Side-chain replacements in a minibinder against a Staphylococcus felis ribosomal protein eL8/eL30/eS12/Gadd45 domain-containing protein

The target was the ribosomal protein eL8/eL30/eS12/Gadd45 domain-containing protein of Staphylococcus felis.

Target sequence: MNHQSFLNFLGIAMRAGKVKTGEAVILTELKKKQLKLVLIAKDASKNTQHQMINKCNTYQIPYRIVCDRFELGNALGKSARVNVGITDQGFAKKLISMIDE

Starting binder sequence: SAEERVEAYYREYAEKLGGDELKRDMLKAQLEMLRIEARQEGKTPEEFAREAIEAIRSLYEYIKDMKDPEARERMARRLEAMRRRIRAAQ

This is the structural model for those sequences.
């Protein structure tokens, strides 16, 4: 994965209004089937990772464990973030393709 | 008030870090960035408090047992980047 290109594109998704952050917000959006991808920081605690992965599996939403919390937050122009939700299928597919390359 | 709860919560967790200035400064910088974000995004005091308490707890759990010198060096660089963003927002 080209790390900088991925983070730059995540920033584009944020500016387009297609990103949600915050554990409570993401759980709410998962239940509503409004998320198309969840990004989980690799430095999140095992408990945090497992809880989010279980919810994503329950609602059949793809997830990826990528970057650390500061990289994710910085890409969004924010403080550290351990969970990031993508609400648009097009952005989600592109981000997945970047991670999986 | 919401602000008083956040400040009390921050002080409790900062004290748990003891004399580790790097970790305490990280927690302080995280909180200040969240305050800046809340103001810029027009968050209610209660929205800010919920997010700040979650973020303080999460960062504390990540850093409380961090002793590896390389990890600490990365933390110091991130703290400086956070401080630059805080200064730019003032």
């Amino acid at each position: 994965m080209n790390h900088q290109s991925f983070l730059n594109f995540l920033g584009i998704a944020m500016r387009a209004g297609k990103v949600k952050t915050g554990e409570a917000v993401i759980l709410t959006e998962l239940k509503k089937k409004q998320l198309k991808l969840v990004l989980i920081a690799k430095d999140a605690s095992k408990n945090t990772q497992h809880q989010m992965i279980n919810k994503c599996n329950t609602y059949q939403i793809p997830y990826r464990i990528v970057c650390d919390r500061f990289e994710l937050g910085n890409a969004l122009g924010k403080s550290a973030r351990v969970n990031v939700g993508i609400t648009d299928q097009g952005f989600a597919k592109k981000l997945i393709s970047m991670i999986d390359e | 008030s919401a602000e008083e709860r956040v400040e009390a919560y921050y002080r409790e967790y900062a004290e748990k870090l003891g004399g580790d200035e790097l970790k305490r400064d990280m927690l302080k910088a995280q909180l200040e960035m969240l305050r800046i974000e809340a103001r810029q995004e027009g968050k209610t005091p209660e929205e800010f408090a919920r997010e700040a308490i979650e973020a303080i707890r999460s960062l504390y759990e990540y850093i409380k047992d961090m002793k590896d010198p390389e990890a600490r060096e990365r933390m110091a660089r991130r703290l400086e980047a956070m401080r630059r963003r805080i200064r730019a927002a003032q």

All structures and effects on binding described here were predicted by computation, not measured in experiments.

In the first step, M26K/R85H was predicted to diminish binding severely relative to the starting binder, which remained the template. Binder M26 had rested against target F70, while binder R85 had hydrogen-bonded to target N74 and the backbone of G77 and K78. The variant could not be placed reliably, and neither replacement could be blamed individually.

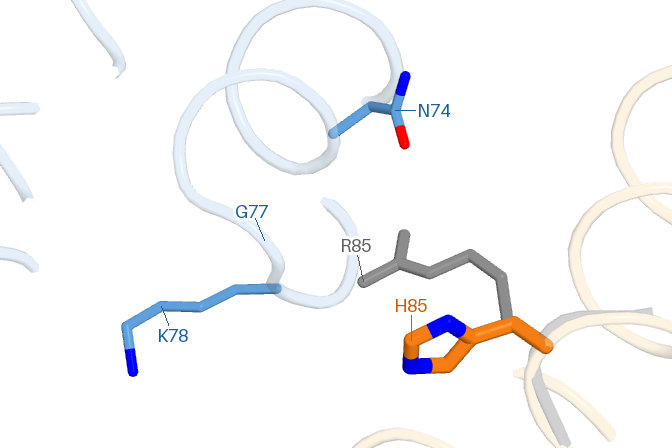
R85H overlaid on the earlier pose near target N74, G77 and K78, with the old side chain gray, the new one orange and target residues blue. In every panel, a dashed line is a polar contact in that particular model; the text counts only contacts that most of the models share.

With Y62H/R83L, predicted binding was improved, and the variant became the template. Binder Y62 had lain against target D43, R69 and F70. The smaller histidine gave up F70, kept the other two and added a hydrogen bond to D43. Binder position 83 made no lasting target contact either way. The new bond was a plausible contributor, although this step did not separate the replacements.

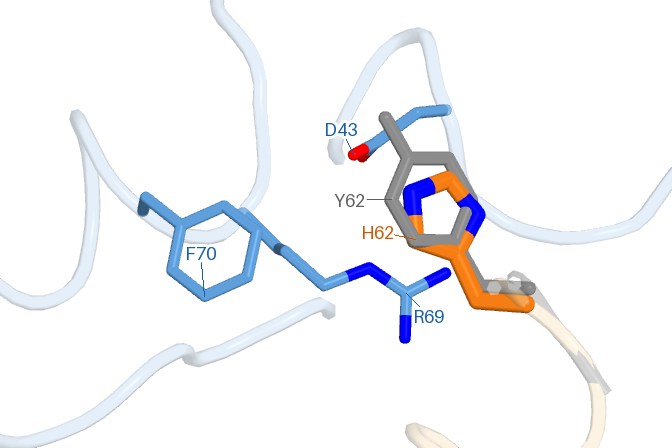
Y62H with target D43, R69 and F70.

L34T was predicted to be damaging and was discarded. Binder L34 had grazed target S79 and R81, whereas threonine reached only S79. Elsewhere, binder Q30 gained a hydrogen bond to target S79, and binder R85 lost one to target N74. A short, beta-branched residue may have supported this helix less well.

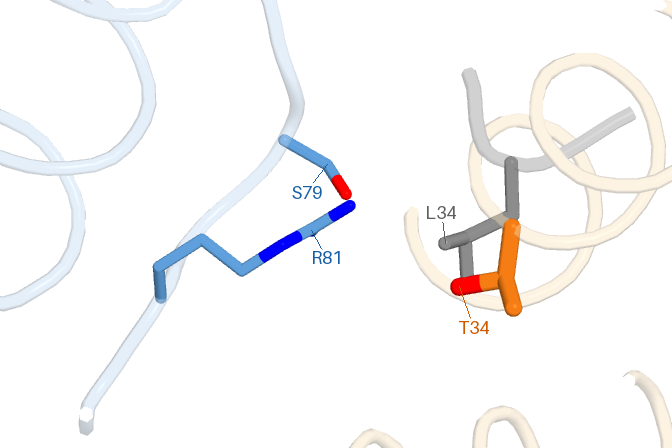
L34T with target S79 and R81.

E37K sharply reduced predicted binding and was rejected. In the binder's second helix, E37 had lain against target K78, hydrogen-bonded to the side chain and backbone of S79, and formed a salt bridge with R81. No dependable complex emerged with lysine, probably because it brought a positive charge to an already basic loop.

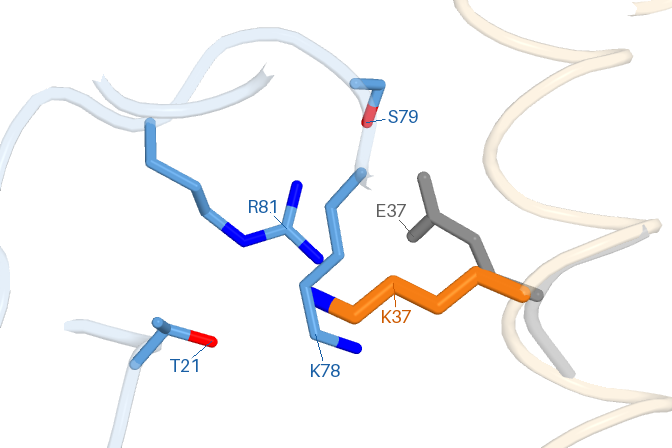
E37K overlaid on the earlier pose, with target T21, K78, S79 and R81.

The next step, L59F/R85E, was predicted to be highly damaging, and the template was retained. Binder L59 had only brushed target R69 and F70, while binder R85 had hydrogen-bonded to target N74 and the G77 backbone. The variant's position on the target was uncertain. Crowding by phenylalanine, loss of the arginine or both could have been responsible.

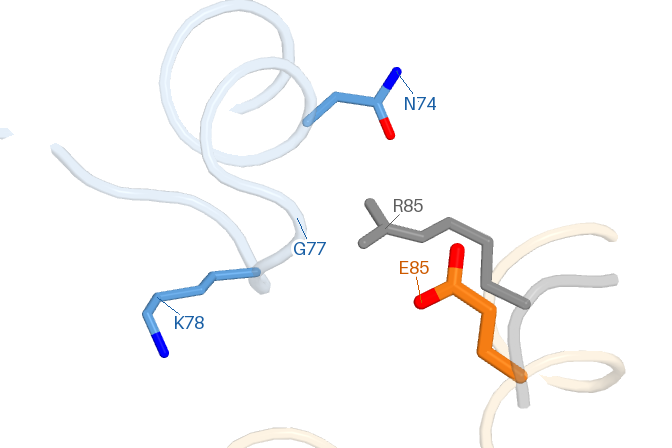
R85E with target N74, G77 and K78.

R85L alone was predicted to diminish binding and was not kept. Leucine, which has no polar side-chain group, lost the arginine's hydrogen bonds to target N74 and G77 and made no persistent contact of its own. A new contact between binder M33 and target K78 apparently did not compensate.

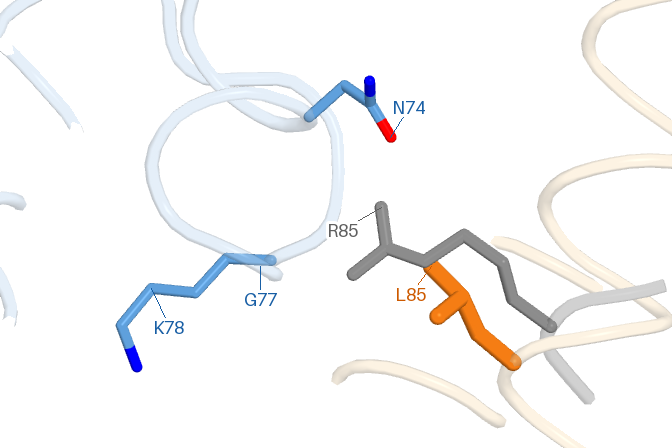
R85L with target N74, G77 and K78.

Predicted binding fell steeply with E37H, which was dropped. No reliable arrangement was found to replace the contacts of binder E37 with target K78, S79 and R81. Since histidine is mostly neutral, the result suggested that this position needed a carboxylate, beyond merely avoiding positive charge.

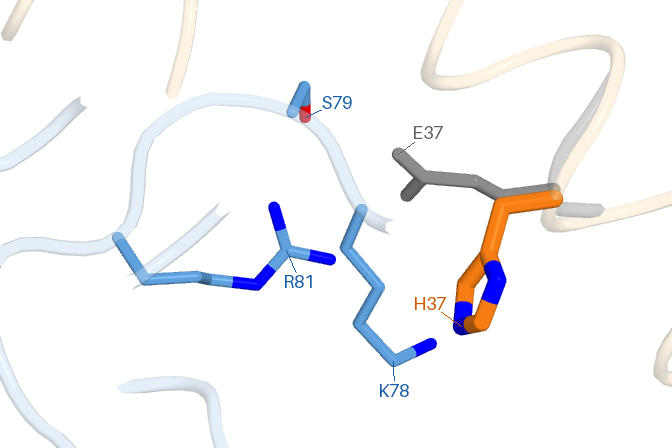
E37H overlaid on the earlier pose, with target K78, S79 and R81.

For E37D/M82L, predicted binding was reduced, leaving the template in place. Aspartate preserved the glutamate's contacts with target K78, S79 and R81, consistent with the importance of an acid there. Binder position 82 lost a marginal contact with target F70, and binder R85 lost its bond to target N74. The cost could not be assigned to either replacement.

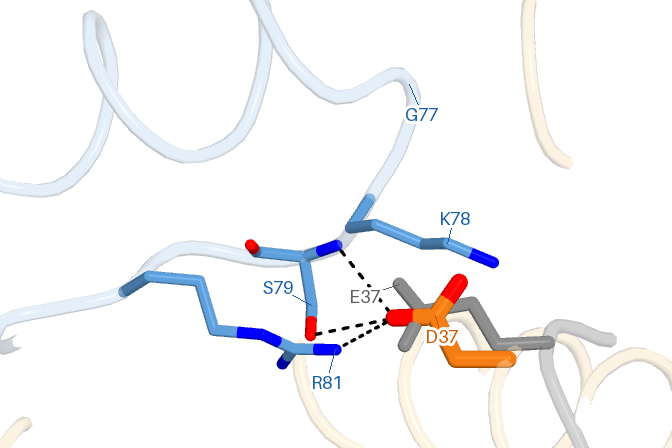
E37D with target G77, K78, S79 and R81.

S58V/R85Y was predicted to diminish binding greatly and was set aside. In the binder's third helix, S58 had hydrogen-bonded to target R69 through both side chain and backbone. Valine removed the hydroxyl, while tyrosine displaced the arginine that had bonded to target N74 and G77. The complex could not be modelled with confidence, and the two effects remained entangled.

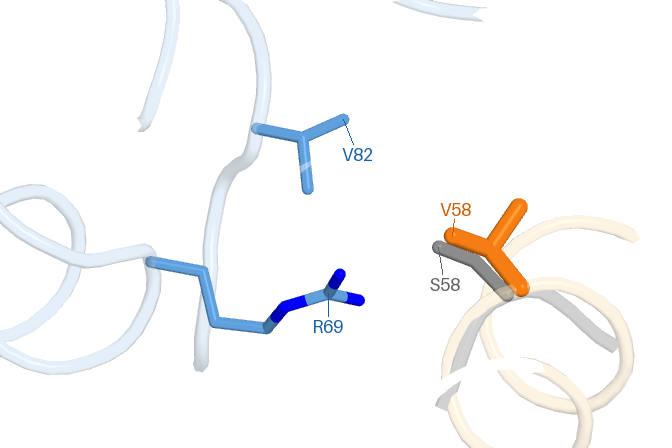
S58V overlaid on the earlier pose, with target R69 and V82.

Q30E was predicted to be damaging and was not adopted. Both glutamine and glutamate at this binder position made only glancing contact with target S79 and A80, so the contacts did not explain the decline.

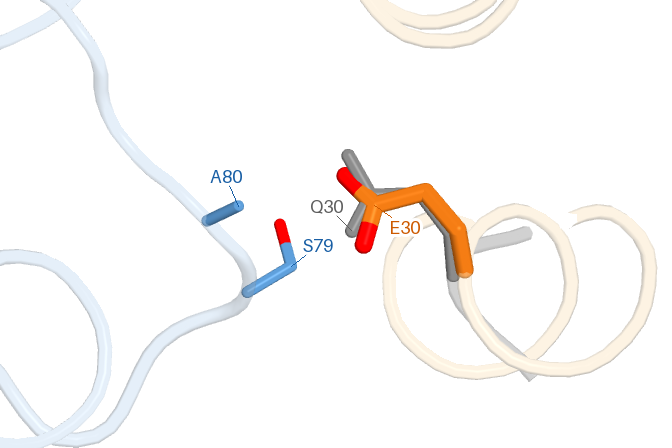
Q30E with target S79 and A80.

S58D was predicted to boost binding greatly, and it entered the template. Where serine had hydrogen-bonded only to target R69, aspartate formed a salt bridge with R69, hydrogen-bonded to T48 and to the side chain and backbone of S45, and rested against V82. A short carboxylate appeared well matched to this cluster of hydrogen-bond donors. Binder Q30 and E54 also gained bonds to target S79 and the A24 backbone, respectively. These gains seemingly outweighed losses elsewhere, including the contact of binder M26 with target F70 and the bond from binder R85 to target G77.

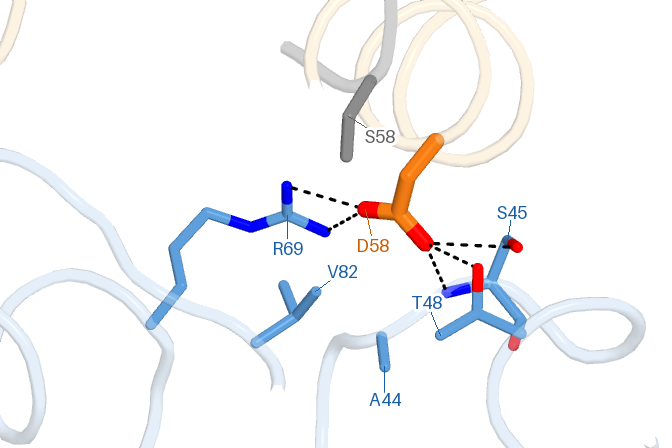
S58D with target A44, S45, T48, R69 and V82.

E51Q left predicted binding essentially unchanged, so the template kept its glutamate. Either side chain lay at the fringe of target R81, suggesting that a charge at this binder position contributed little.

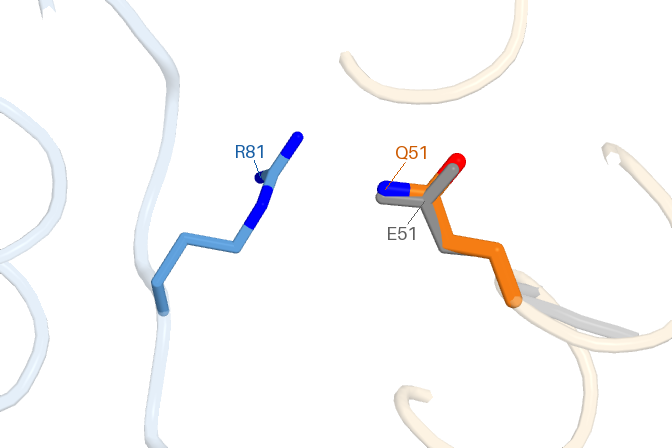
E51Q with target R81.

With H62F, predicted binding was markedly reduced, and histidine was retained. Binder H62 had been hydrogen-bonded to the backbone of target D43. Phenylalanine lay against target D43, R69 and F70 but could not supply that bond, and binder D58 lost its bonds to target S45. Added nonpolar contact seemed a poor substitute for these polar interactions.

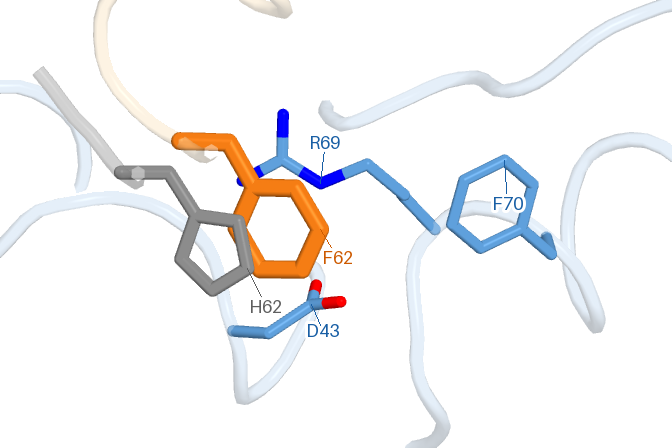
H62F with target D43, R69 and F70.

R50H was predicted to be tolerated but brought no advantage and was not carried forward. Histidine leaned on target A24, as the binder's arginine had. The salt bridge between binder R57 and target E23 disappeared at no evident cost.

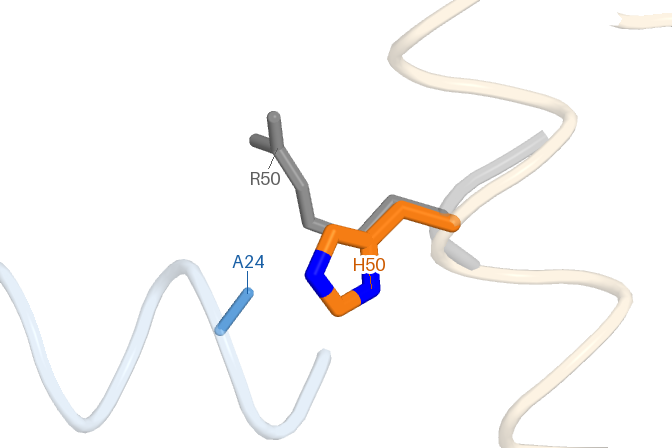
R50H with target A24.

The reversion H62Y was predicted to diminish binding, and the template stood. Tyrosine kept the contacts with target D43 and R69 but lost the hydrogen bond to the D43 backbone. This single replacement supported the inference that histidine had contributed to the earlier gain from Y62H/R83L.

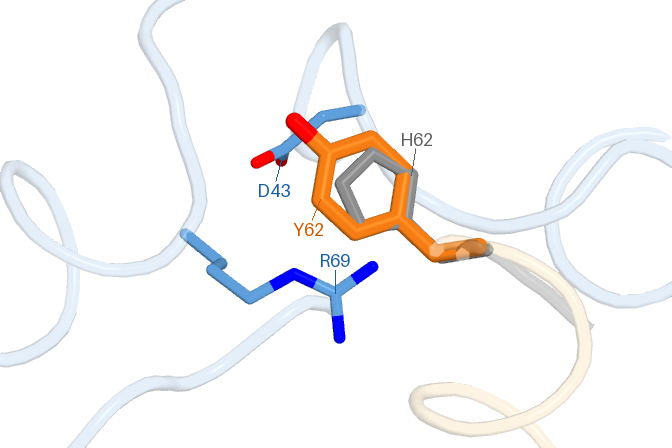
H62Y with target D43 and R69.

Predicted binding was about the same with L34W, which was not retained. In place of leucine's faint contacts with target S79 and R81, tryptophan hydrogen-bonded to the A80 backbone. Binder E41 gained a salt bridge with target R81, but binder E54 lost its bonds to the backbone of target E23 and A24. The gains and losses may have cancelled.

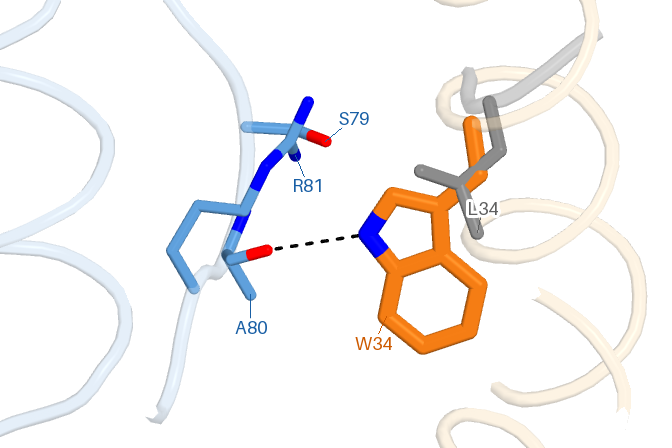
L34W with target S79, A80 and R81.

Y13L was predicted to be advantageous and was incorporated into the template. Neither residue, in the binder's first helix, made sustained contact with the target, so the interface offered no explanation. An effect on the binder's own packing was possible.

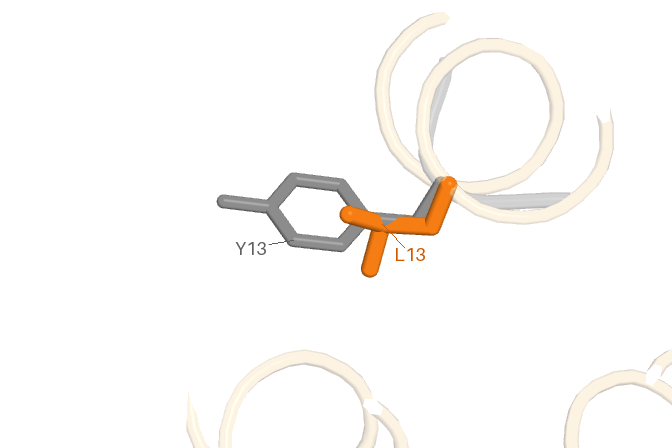
Y13L, with no target residue near enough to be drawn.

For R57L, predicted binding was effectively unchanged, and arginine was kept. Binder R57 had formed a salt bridge with target E23, whereas leucine made no regular target contact. As with R50H, the bridge appeared dispensable.

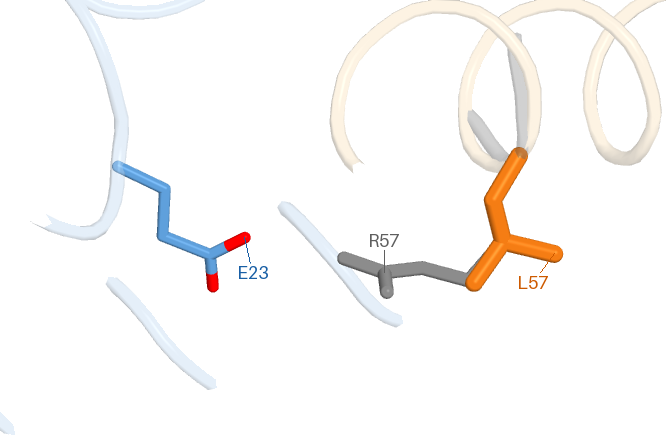
R57L with target E23.

E41D/H62Y was predicted to be severely damaging and was rejected. Aspartate at binder position 41 maintained the salt bridge with target K78. Tyrosine reached target F70 but again lacked the bond to the D43 backbone, and binder D58 lost its bonds to target S45. The decline exceeded that with H62Y alone, but the template had since changed, so the share due to E41D was uncertain.

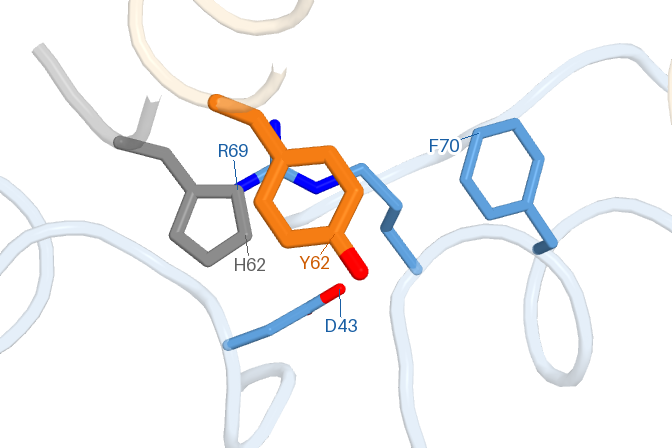
H62Y with target D43, R69 and F70.

The best design carried Y13L/S58D/Y62H/R83L. Its predicted binding was greatly improved over the starting binder, and its interface was modelled with confidence.

Final binder sequence: SAEERVEAYYRELAEKLGGDELKRDMLKAQLEMLRIEARQEGKTPEEFAREAIEAIRDLYEHIKDMKDPEARERMARRLEAMLRRIRAAQ

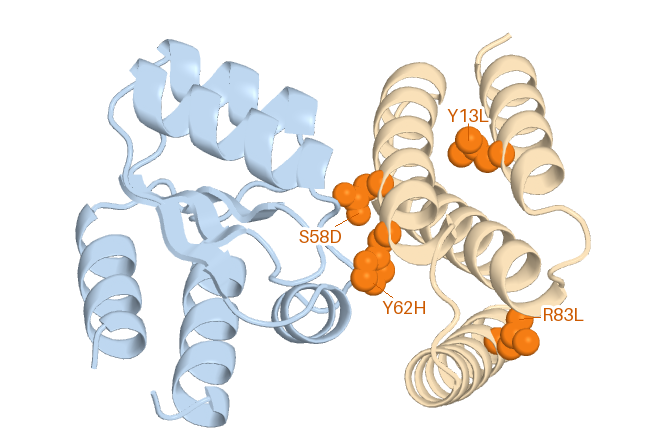
The final complex, with the target pale blue, the binder pale orange and side chains differing from the start as orange spheres.

Overall, the predictions favored a binder with acids at two sites: E37 against the target's K78, S79 and R81 loop, and D58 among target S45, T48 and R69. At binder position 62 they favored histidine, able to hydrogen-bond to the target D43 backbone, over phenylalanine or tyrosine. Binder M33 against target S79, E41 paired with target K78, and R78 beside target D68 and F70 also belonged to the interface, although none was varied alone. Leucine was preferred to tyrosine at binder position 13, away from the target, while positions 50, 51 and 57 tolerated the replacements tried. The predictions argued against lysine or histidine at binder position 37, glutamate at 30, threonine at 34 and, at least in an early template, leucine in place of R85.